An arginine projecting from a helix, next to an exposed strand, marked the binding site on the target, a histidine phosphatase family protein from Ferrimonas. The binder was a 63-residue minibinder.

Target sequence: MELILLRHAKSSWASPVDGDWQRELSPRGRRALPKLVAQLGHWLQELDLIVSSDACRARLTAEAVSQAYPSAQLLVLPELYGASAEELYAQLERFLGRGGTQVWVGHNPAMEQLLGRWLTTELNKFPTAAMARLKLDAEGRLQGPIALWTPKWGESKLT

Starting binder sequence: MENYSLEEFLEKMDRGEIPVDRVEITGFPYYSHAVPSFDGTRTVFYLMPAETYERYLAEEAAQ

All structures, and every gain, loss or lack of change described here, were computed rather than measured.

In the starting model, the binder's third strand paired with the target strand at L74 and V76. The preceding binder loop lay against the target helix carrying R59 and E63, and the binder's first helix met target R94, F95 and R98. This design was the initial running best, and each candidate was made from and compared with the running best at the time.

## Candidate 1

Y53->F removed a hydroxyl from the binder's second helix, at a position with no steady target contact. Predicted affinity was essentially unchanged, and the replacement was not kept. F53 also stayed clear of the target, and the loss of a hydrogen bond from binder Y30 to target Q91 had no evident cost.

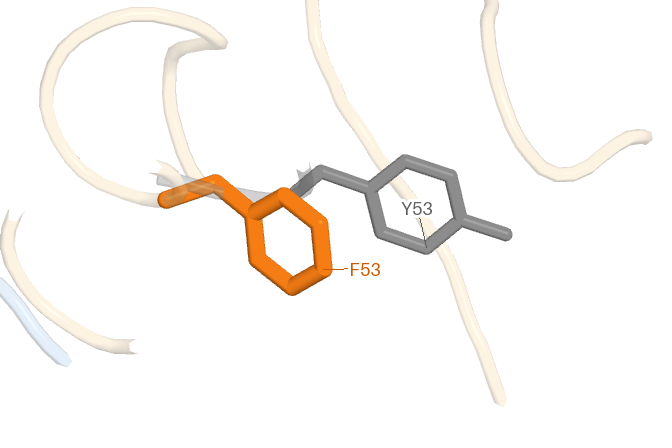
Y53->F, with no target residue near enough to draw; close-ups show old side chains in gray, new ones in orange and target residues in blue. Throughout, dashed lines are the polar contacts of just the one model drawn; the text goes by what most predictions agree on, which may be fewer bonds.

## Candidate 2

P36->W altered the binder's second strand, where the proline backbone was hydrogen-bonded to target R59. The candidate was predicted to bind far worse and had no reliable docked structure. Exchanging a small, rigid ring for a bulky indole may have distorted the approach to the neighboring loop.

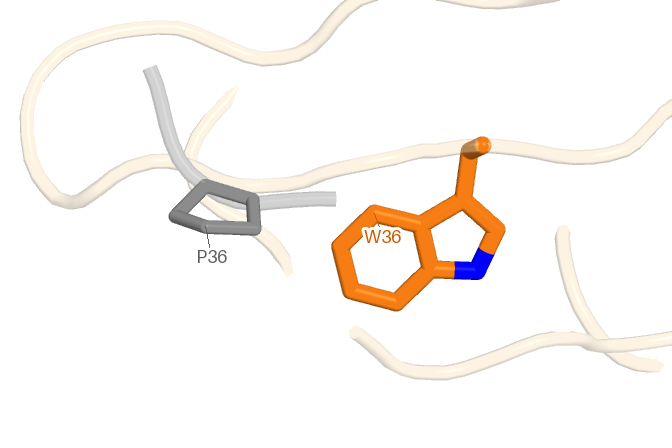
P36->W laid onto the earlier pose, with no target residue in drawing range.

## Candidate 3

F38->R replaced a binder loop residue that rested against target C56, R59, L60 and E63, with a backbone hydrogen bond to E63. This was predicted to weaken binding, and the binder could not be placed with confidence. Arginine probably matched the ring's nonpolar packing poorly and brought positive charge close to R59.

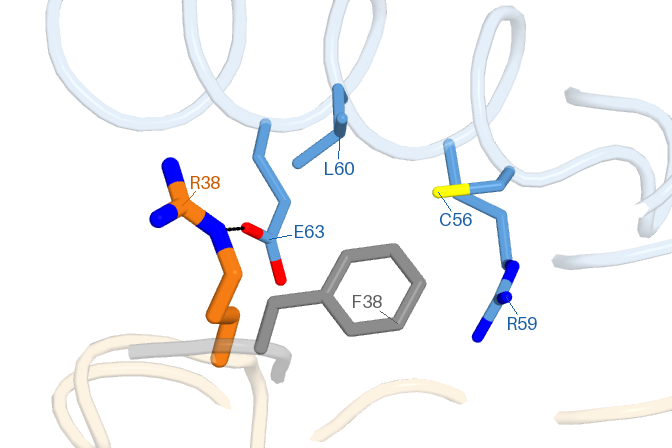
F38->R beside target C56, R59, L60 and E63.

## Candidate 4

S37->Y enlarged a binder loop residue that only grazed target R59 and E63. Predicted affinity was much lower, and no dependable pose emerged. The space beside the target helix may have been too tight for a ring.

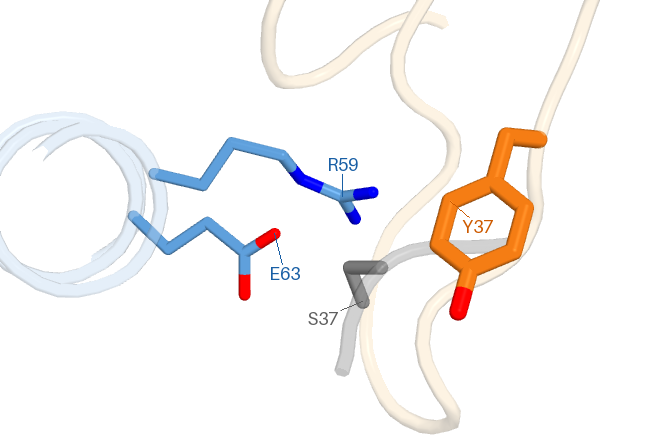
S37->Y laid onto the earlier pose, near target R59 and E63.

## Candidate 5

D21->E/H33->K changed the binder's first and second strands at positions without lasting target contacts. The pair was predicted to bind better and became the running best. Neither new side chain engaged the target, and binder F28 left target R94, so the contacts did not explain the gain. Neither replacement was tested alone.

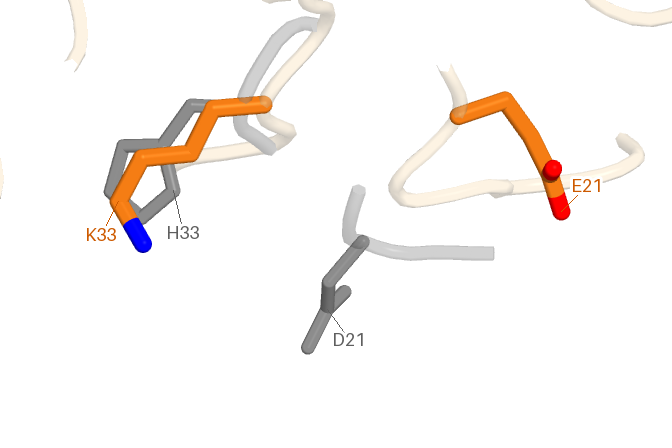
D21->E/H33->K, with the old binder laid onto the new pose and no target residue near enough to draw.

## Candidate 6

D14->E/T41->S combined a first-helix position, salt-bridged to target R98, with a loop position that had no steady contact. The candidate was predicted to bind worse. E14 instead lay against target Q73 and hydrogen-bonded to it, while S41 brushed Q67. The lost salt bridge was a plausible cause, though this pair alone could not establish it.

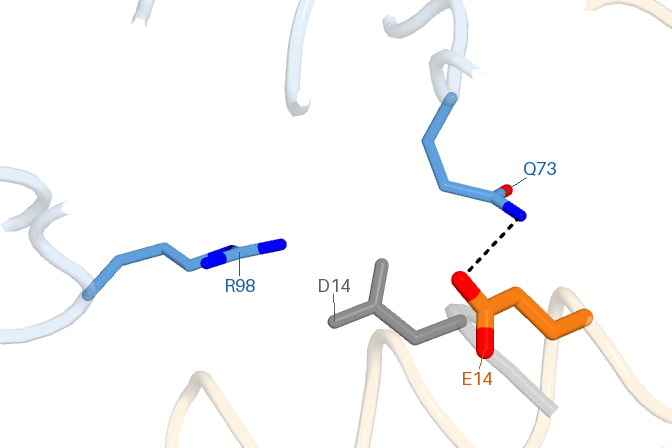
D14->E with target Q73 and R98.

## Candidate 7

In Y30->D/D39->E, the binder's second-strand tyrosine had packed against and hydrogen-bonded to target E79. The loop aspartate had hydrogen-bonded to target Q67, close to the like-charged E63. Predicted affinity fell sharply, and the pose became uncertain. Repulsion between D30 and E79, or between the longer E39 and E63, could have contributed.

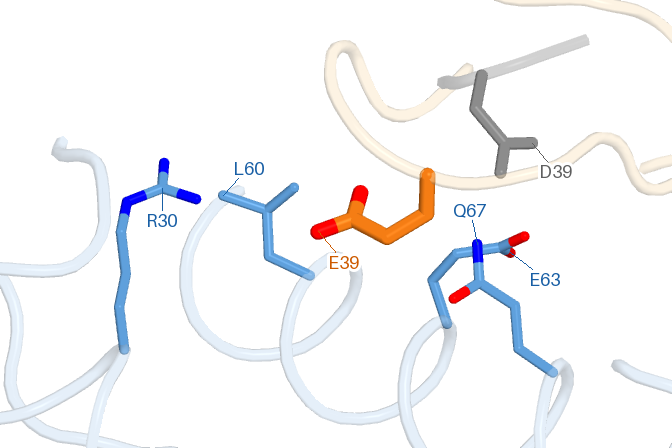
D39->E with target R30, L60, E63 and Q67.

## Candidate 8

L6->A shortened a side chain in the binder's first helix that leaned on target R94 and F95. It was predicted to weaken binding greatly, leaving no trustworthy pose. In this arrangement, the helix probably depended on leucine's reach to cover that patch.

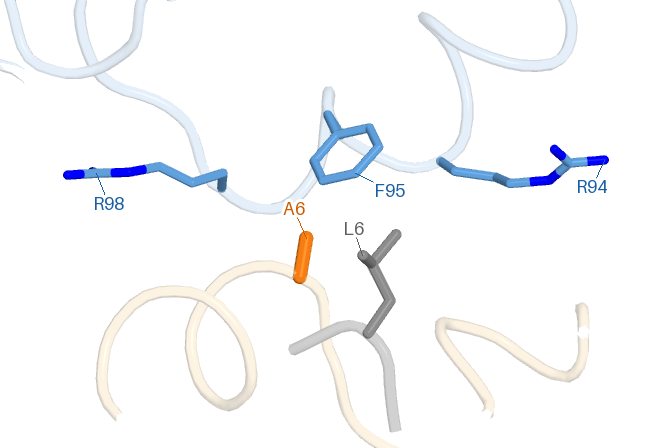
L6->A near target R94, F95 and R98.

## Candidate 9

P29->A replaced a proline in the binder's second strand that made no steady contact. Predicted affinity was lower. A29 did not engage the target either, but binder Y30 lost its hydrogen bond to target E79 and binder T52 left target P78, while packing was gained elsewhere. The proline may have helped position its neighbor.

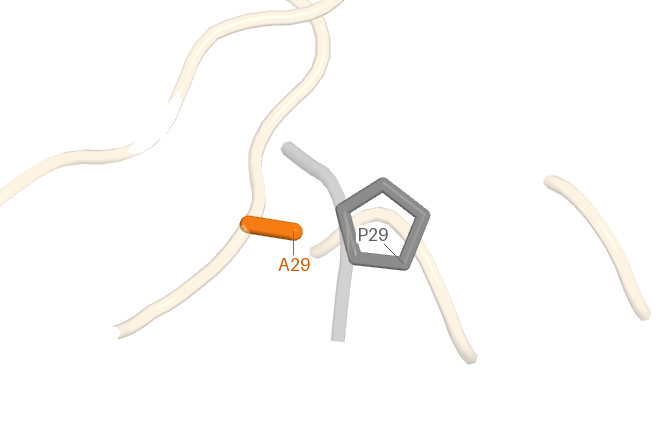
P29->A, with no target residue in drawing range.

## Candidate 10

D39->S removed the binder's negative charge near target E63, at the residue hydrogen-bonded to Q67. The candidate was predicted to bind worse. S39 hydrogen-bonded to E63 through its side chain and backbone, but no longer to Q67. Relieving the like-charge pairing apparently did not make up for this and other lost contacts.

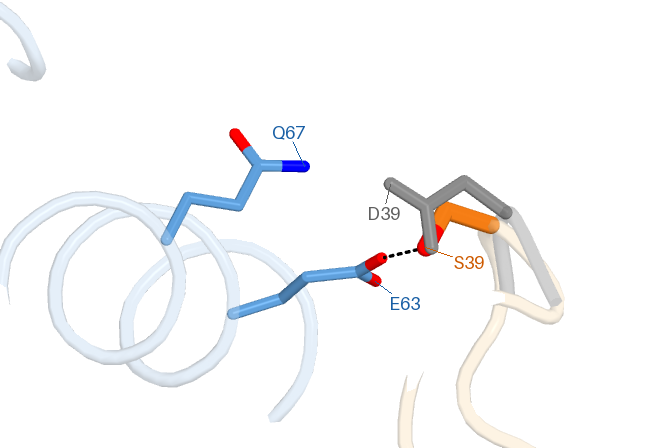
D39->S with target E63 and Q67.

## Candidate 11

D14->E, this time alone, lengthened the binder residue salt-bridged to target R98. Predicted affinity was lower. E14 made only glancing contact with target Q73, and the salt bridge disappeared, as in candidate 6. Keeping the charge was insufficient, which suggested that aspartate's shorter reach suited R98 in this pose.

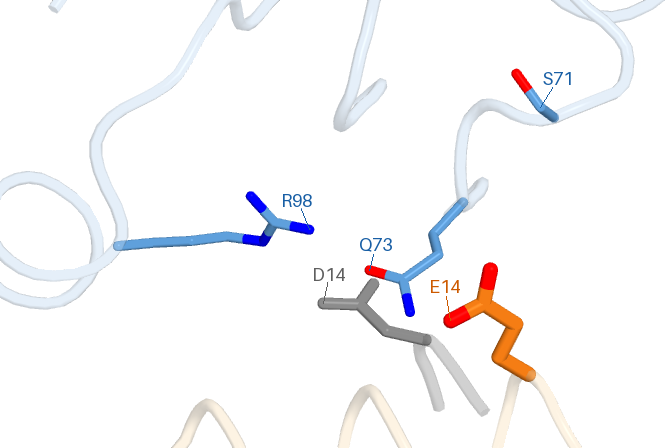
D14->E with target S71, Q73 and R98.

## Candidate 12

L10->V/Y46->F trimmed two binder residues. L10, in the first helix, had lain against target F95 and R98. Y46, in the third strand, had hydrogen-bonded to target D54 and R59 and packed against D54, V76 and P78. The candidate was predicted to bind about as well and was not kept.

V10 lost contact, while F46 packed against R59, V76 and P78 without the hydrogen bonds. The pose shifted, bringing the binder's N-terminus onto target W21, E24 and C56, which may have offset the losses.

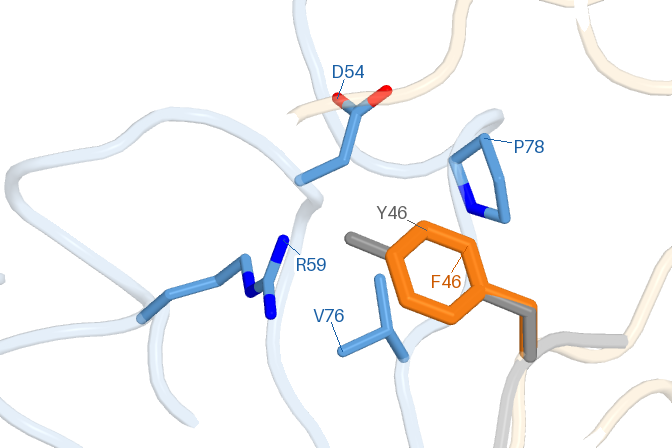
Y46->F with target D54, R59, V76 and P78.

## Candidate 13

S37->H/T52->W enlarged the binder loop serine that skimmed target R59 and E63, and a second-helix threonine that touched target P78. The pair was predicted to bind far worse, with no credible docking. Crowding at position 37 would agree with candidate 4, although the tryptophan could also have been responsible.

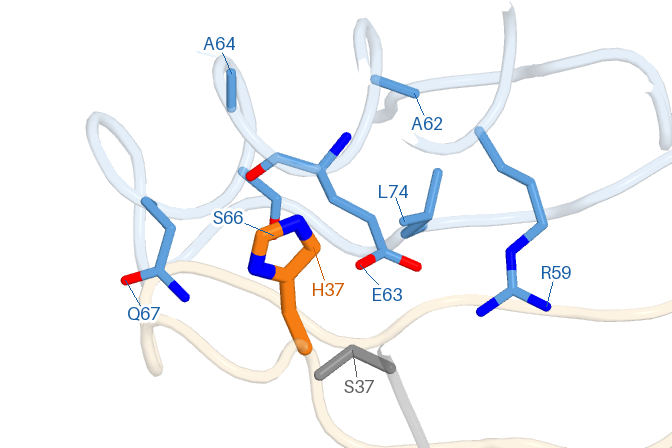
S37->H laid onto the earlier pose, with nearby target residues including R59, E63, S66 and Q67.

## Candidate 14

F38->S removed the binder ring that covered target C56, R59, L60 and E63. This was predicted to weaken binding. S38 kept the backbone hydrogen bond to E63 and added one from its side chain, but the packing was gone. Together with the arginine result, this suggested a need for a large nonpolar side chain.

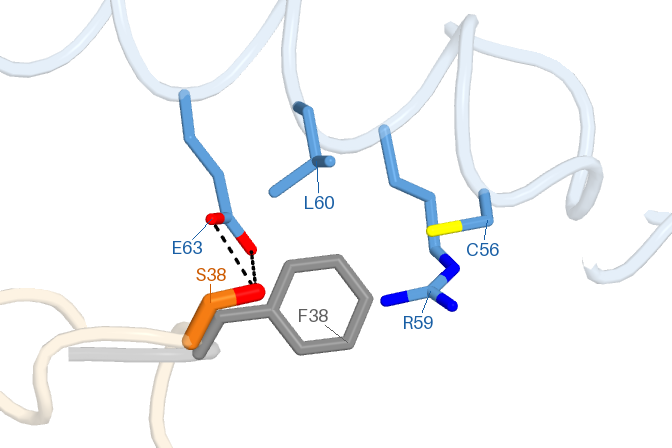
F38->S beside target C56, R59, L60 and E63.

## Candidate 15

E60->R reversed a charge in the binder's second helix, at a position with no steady target contact. Predicted affinity was higher, and the candidate became the running best.

R60 made no steady contact either, but the pose shifted. Binder N3 and S5 formed hydrogen bonds with target D54, binder L6 moved from target F95 to P78, and binder L10 and M13 left target R98 and Q73, respectively. The effect appeared indirect, and the contacts did not show how the replacement caused it.

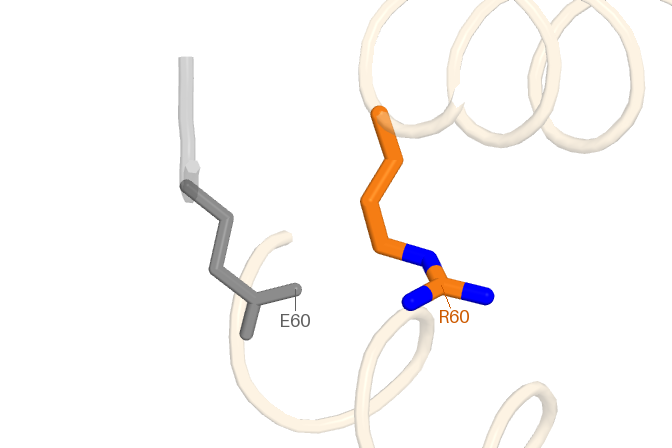
E60->R, with the old binder laid onto the new pose and no target residue near enough to draw.

## Candidate 16

Y30->P replaced the binder's second-strand tyrosine, which now rested on target F95. The candidate was predicted to bind much worse and could not be docked reliably. Proline removed both the aromatic ring and a backbone amide hydrogen, probably disturbing the strand as well as the contact.

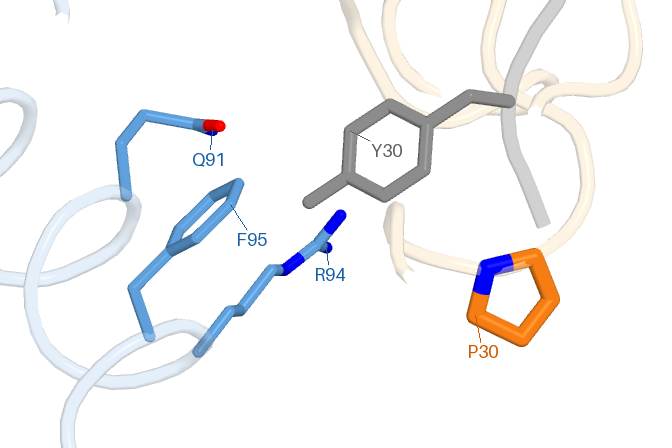
Y30->P laid onto the earlier pose, near target Q91, R94 and F95.

## Candidate 17

T26->P changed a binder loop residue that hydrogen-bonded to the backbone of target R94 and packed against R98. Predicted affinity was far lower. P26 still touched R98, but the hydrogen bond was lost. Proline cannot donate one, which probably accounted for part of the decline.

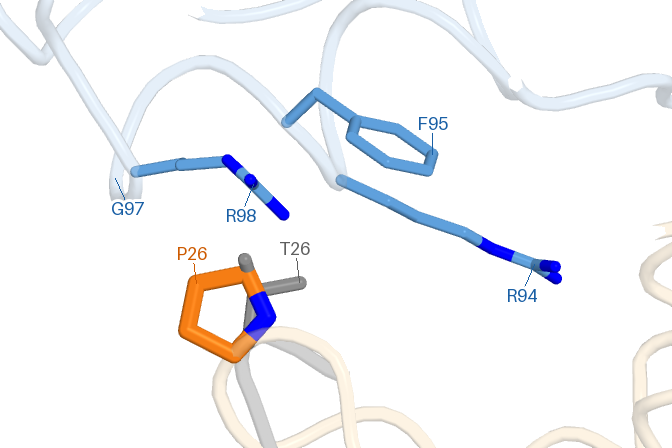
T26->P with target R94, F95, G97 and R98.

## Candidate 18

R42->Y/M48->F altered a binder loop arginine and a third-strand methionine that had no steady contact. R42 had hydrogen-bonded to the target backbone at S66, P70 and A72 and to the S66 side chain, and had packed against P70. The pair was predicted to weaken binding severely.

Y42 lay against target S66 and L74 without those hydrogen bonds, and F48 stayed out of contact. Losing arginine's donors was the likelier cause, although the replacements were not separated.

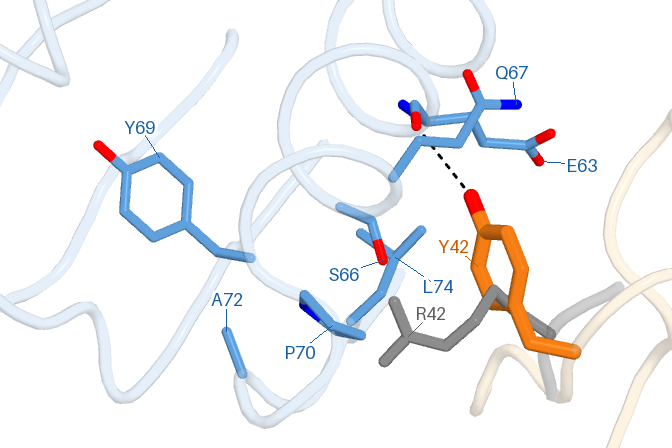
R42->Y with surrounding target residues including S66, P70, A72 and L74.

## Candidate 19

L6->A was repeated in the shifted pose, where the binder's leucine lay against target P78 and E79. It was predicted to strengthen binding and was kept. A6 still touched P78 and binder M48 gained packing on E79, although binder S5 lost its hydrogen bond to target D54. Leucine's bulk, apparently useful beside F95 in candidate 8, may have hindered a close fit here.

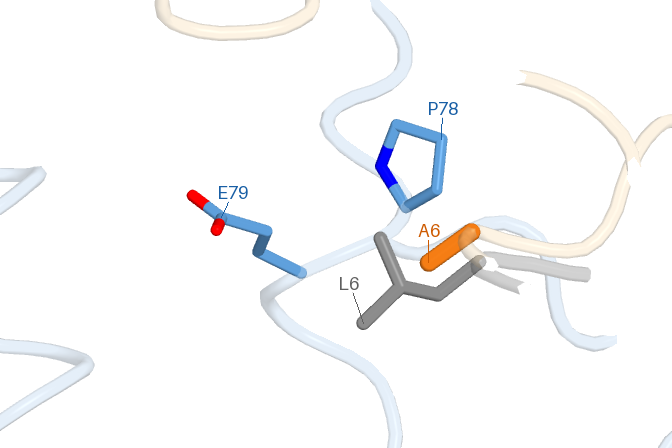
L6->A with target P78 and E79.

## The final design and its target

Candidate 19 was the best design overall, carrying L6->A/D21->E/H33->K/E60->R. It was predicted to bind far better than the starting design, with a confidently modelled interface.

Final binder sequence: MENYSAEEFLEKMDRGEIPVERVEITGFPYYSKAVPSFDGTRTVFYLMPAETYERYLAERAAQ

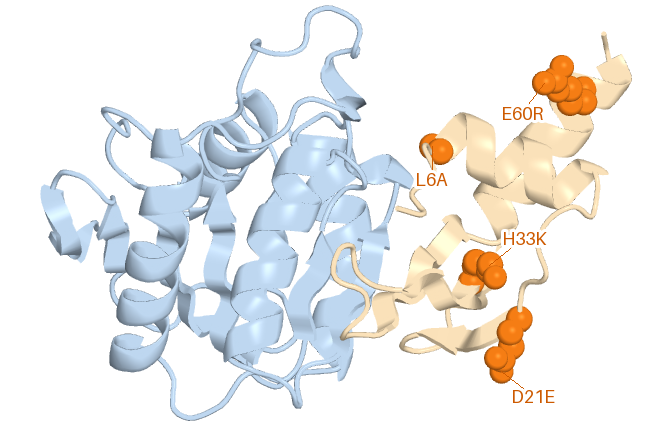
The final complex, with the target in pale blue, the binder in pale orange and side chains that differ from the start as orange spheres.

The predictions favored a binder strand paired with the target's exposed strand, with binder F45 and L47 bonding to the backbone of target L74 and V76 and packing against L75 and L77. Those binder positions were never varied. Against the target's R59 helix, the predictions favored proline at binder position 36, a small residue at 37, a large nonpolar ring at 38 and aspartate at 39. Arginine appeared preferable at 42, though it was only changed in a pair and retained just its packing on target P70 in the final model.

Near target R94 and F95, the predictions favored a hydrogen-bond donor at binder position 26 and tyrosine at 30. Other preferences were tied to the pose: aspartate at 14 while it faced target R98, and leucine at 6 beside target F95 but alanine beside P78. The predictions disfavored bulk at 36 or 37, polar replacements at 38 and proline at 26 or 30, and they indicated that a replacement should be reassessed whenever the pose moves.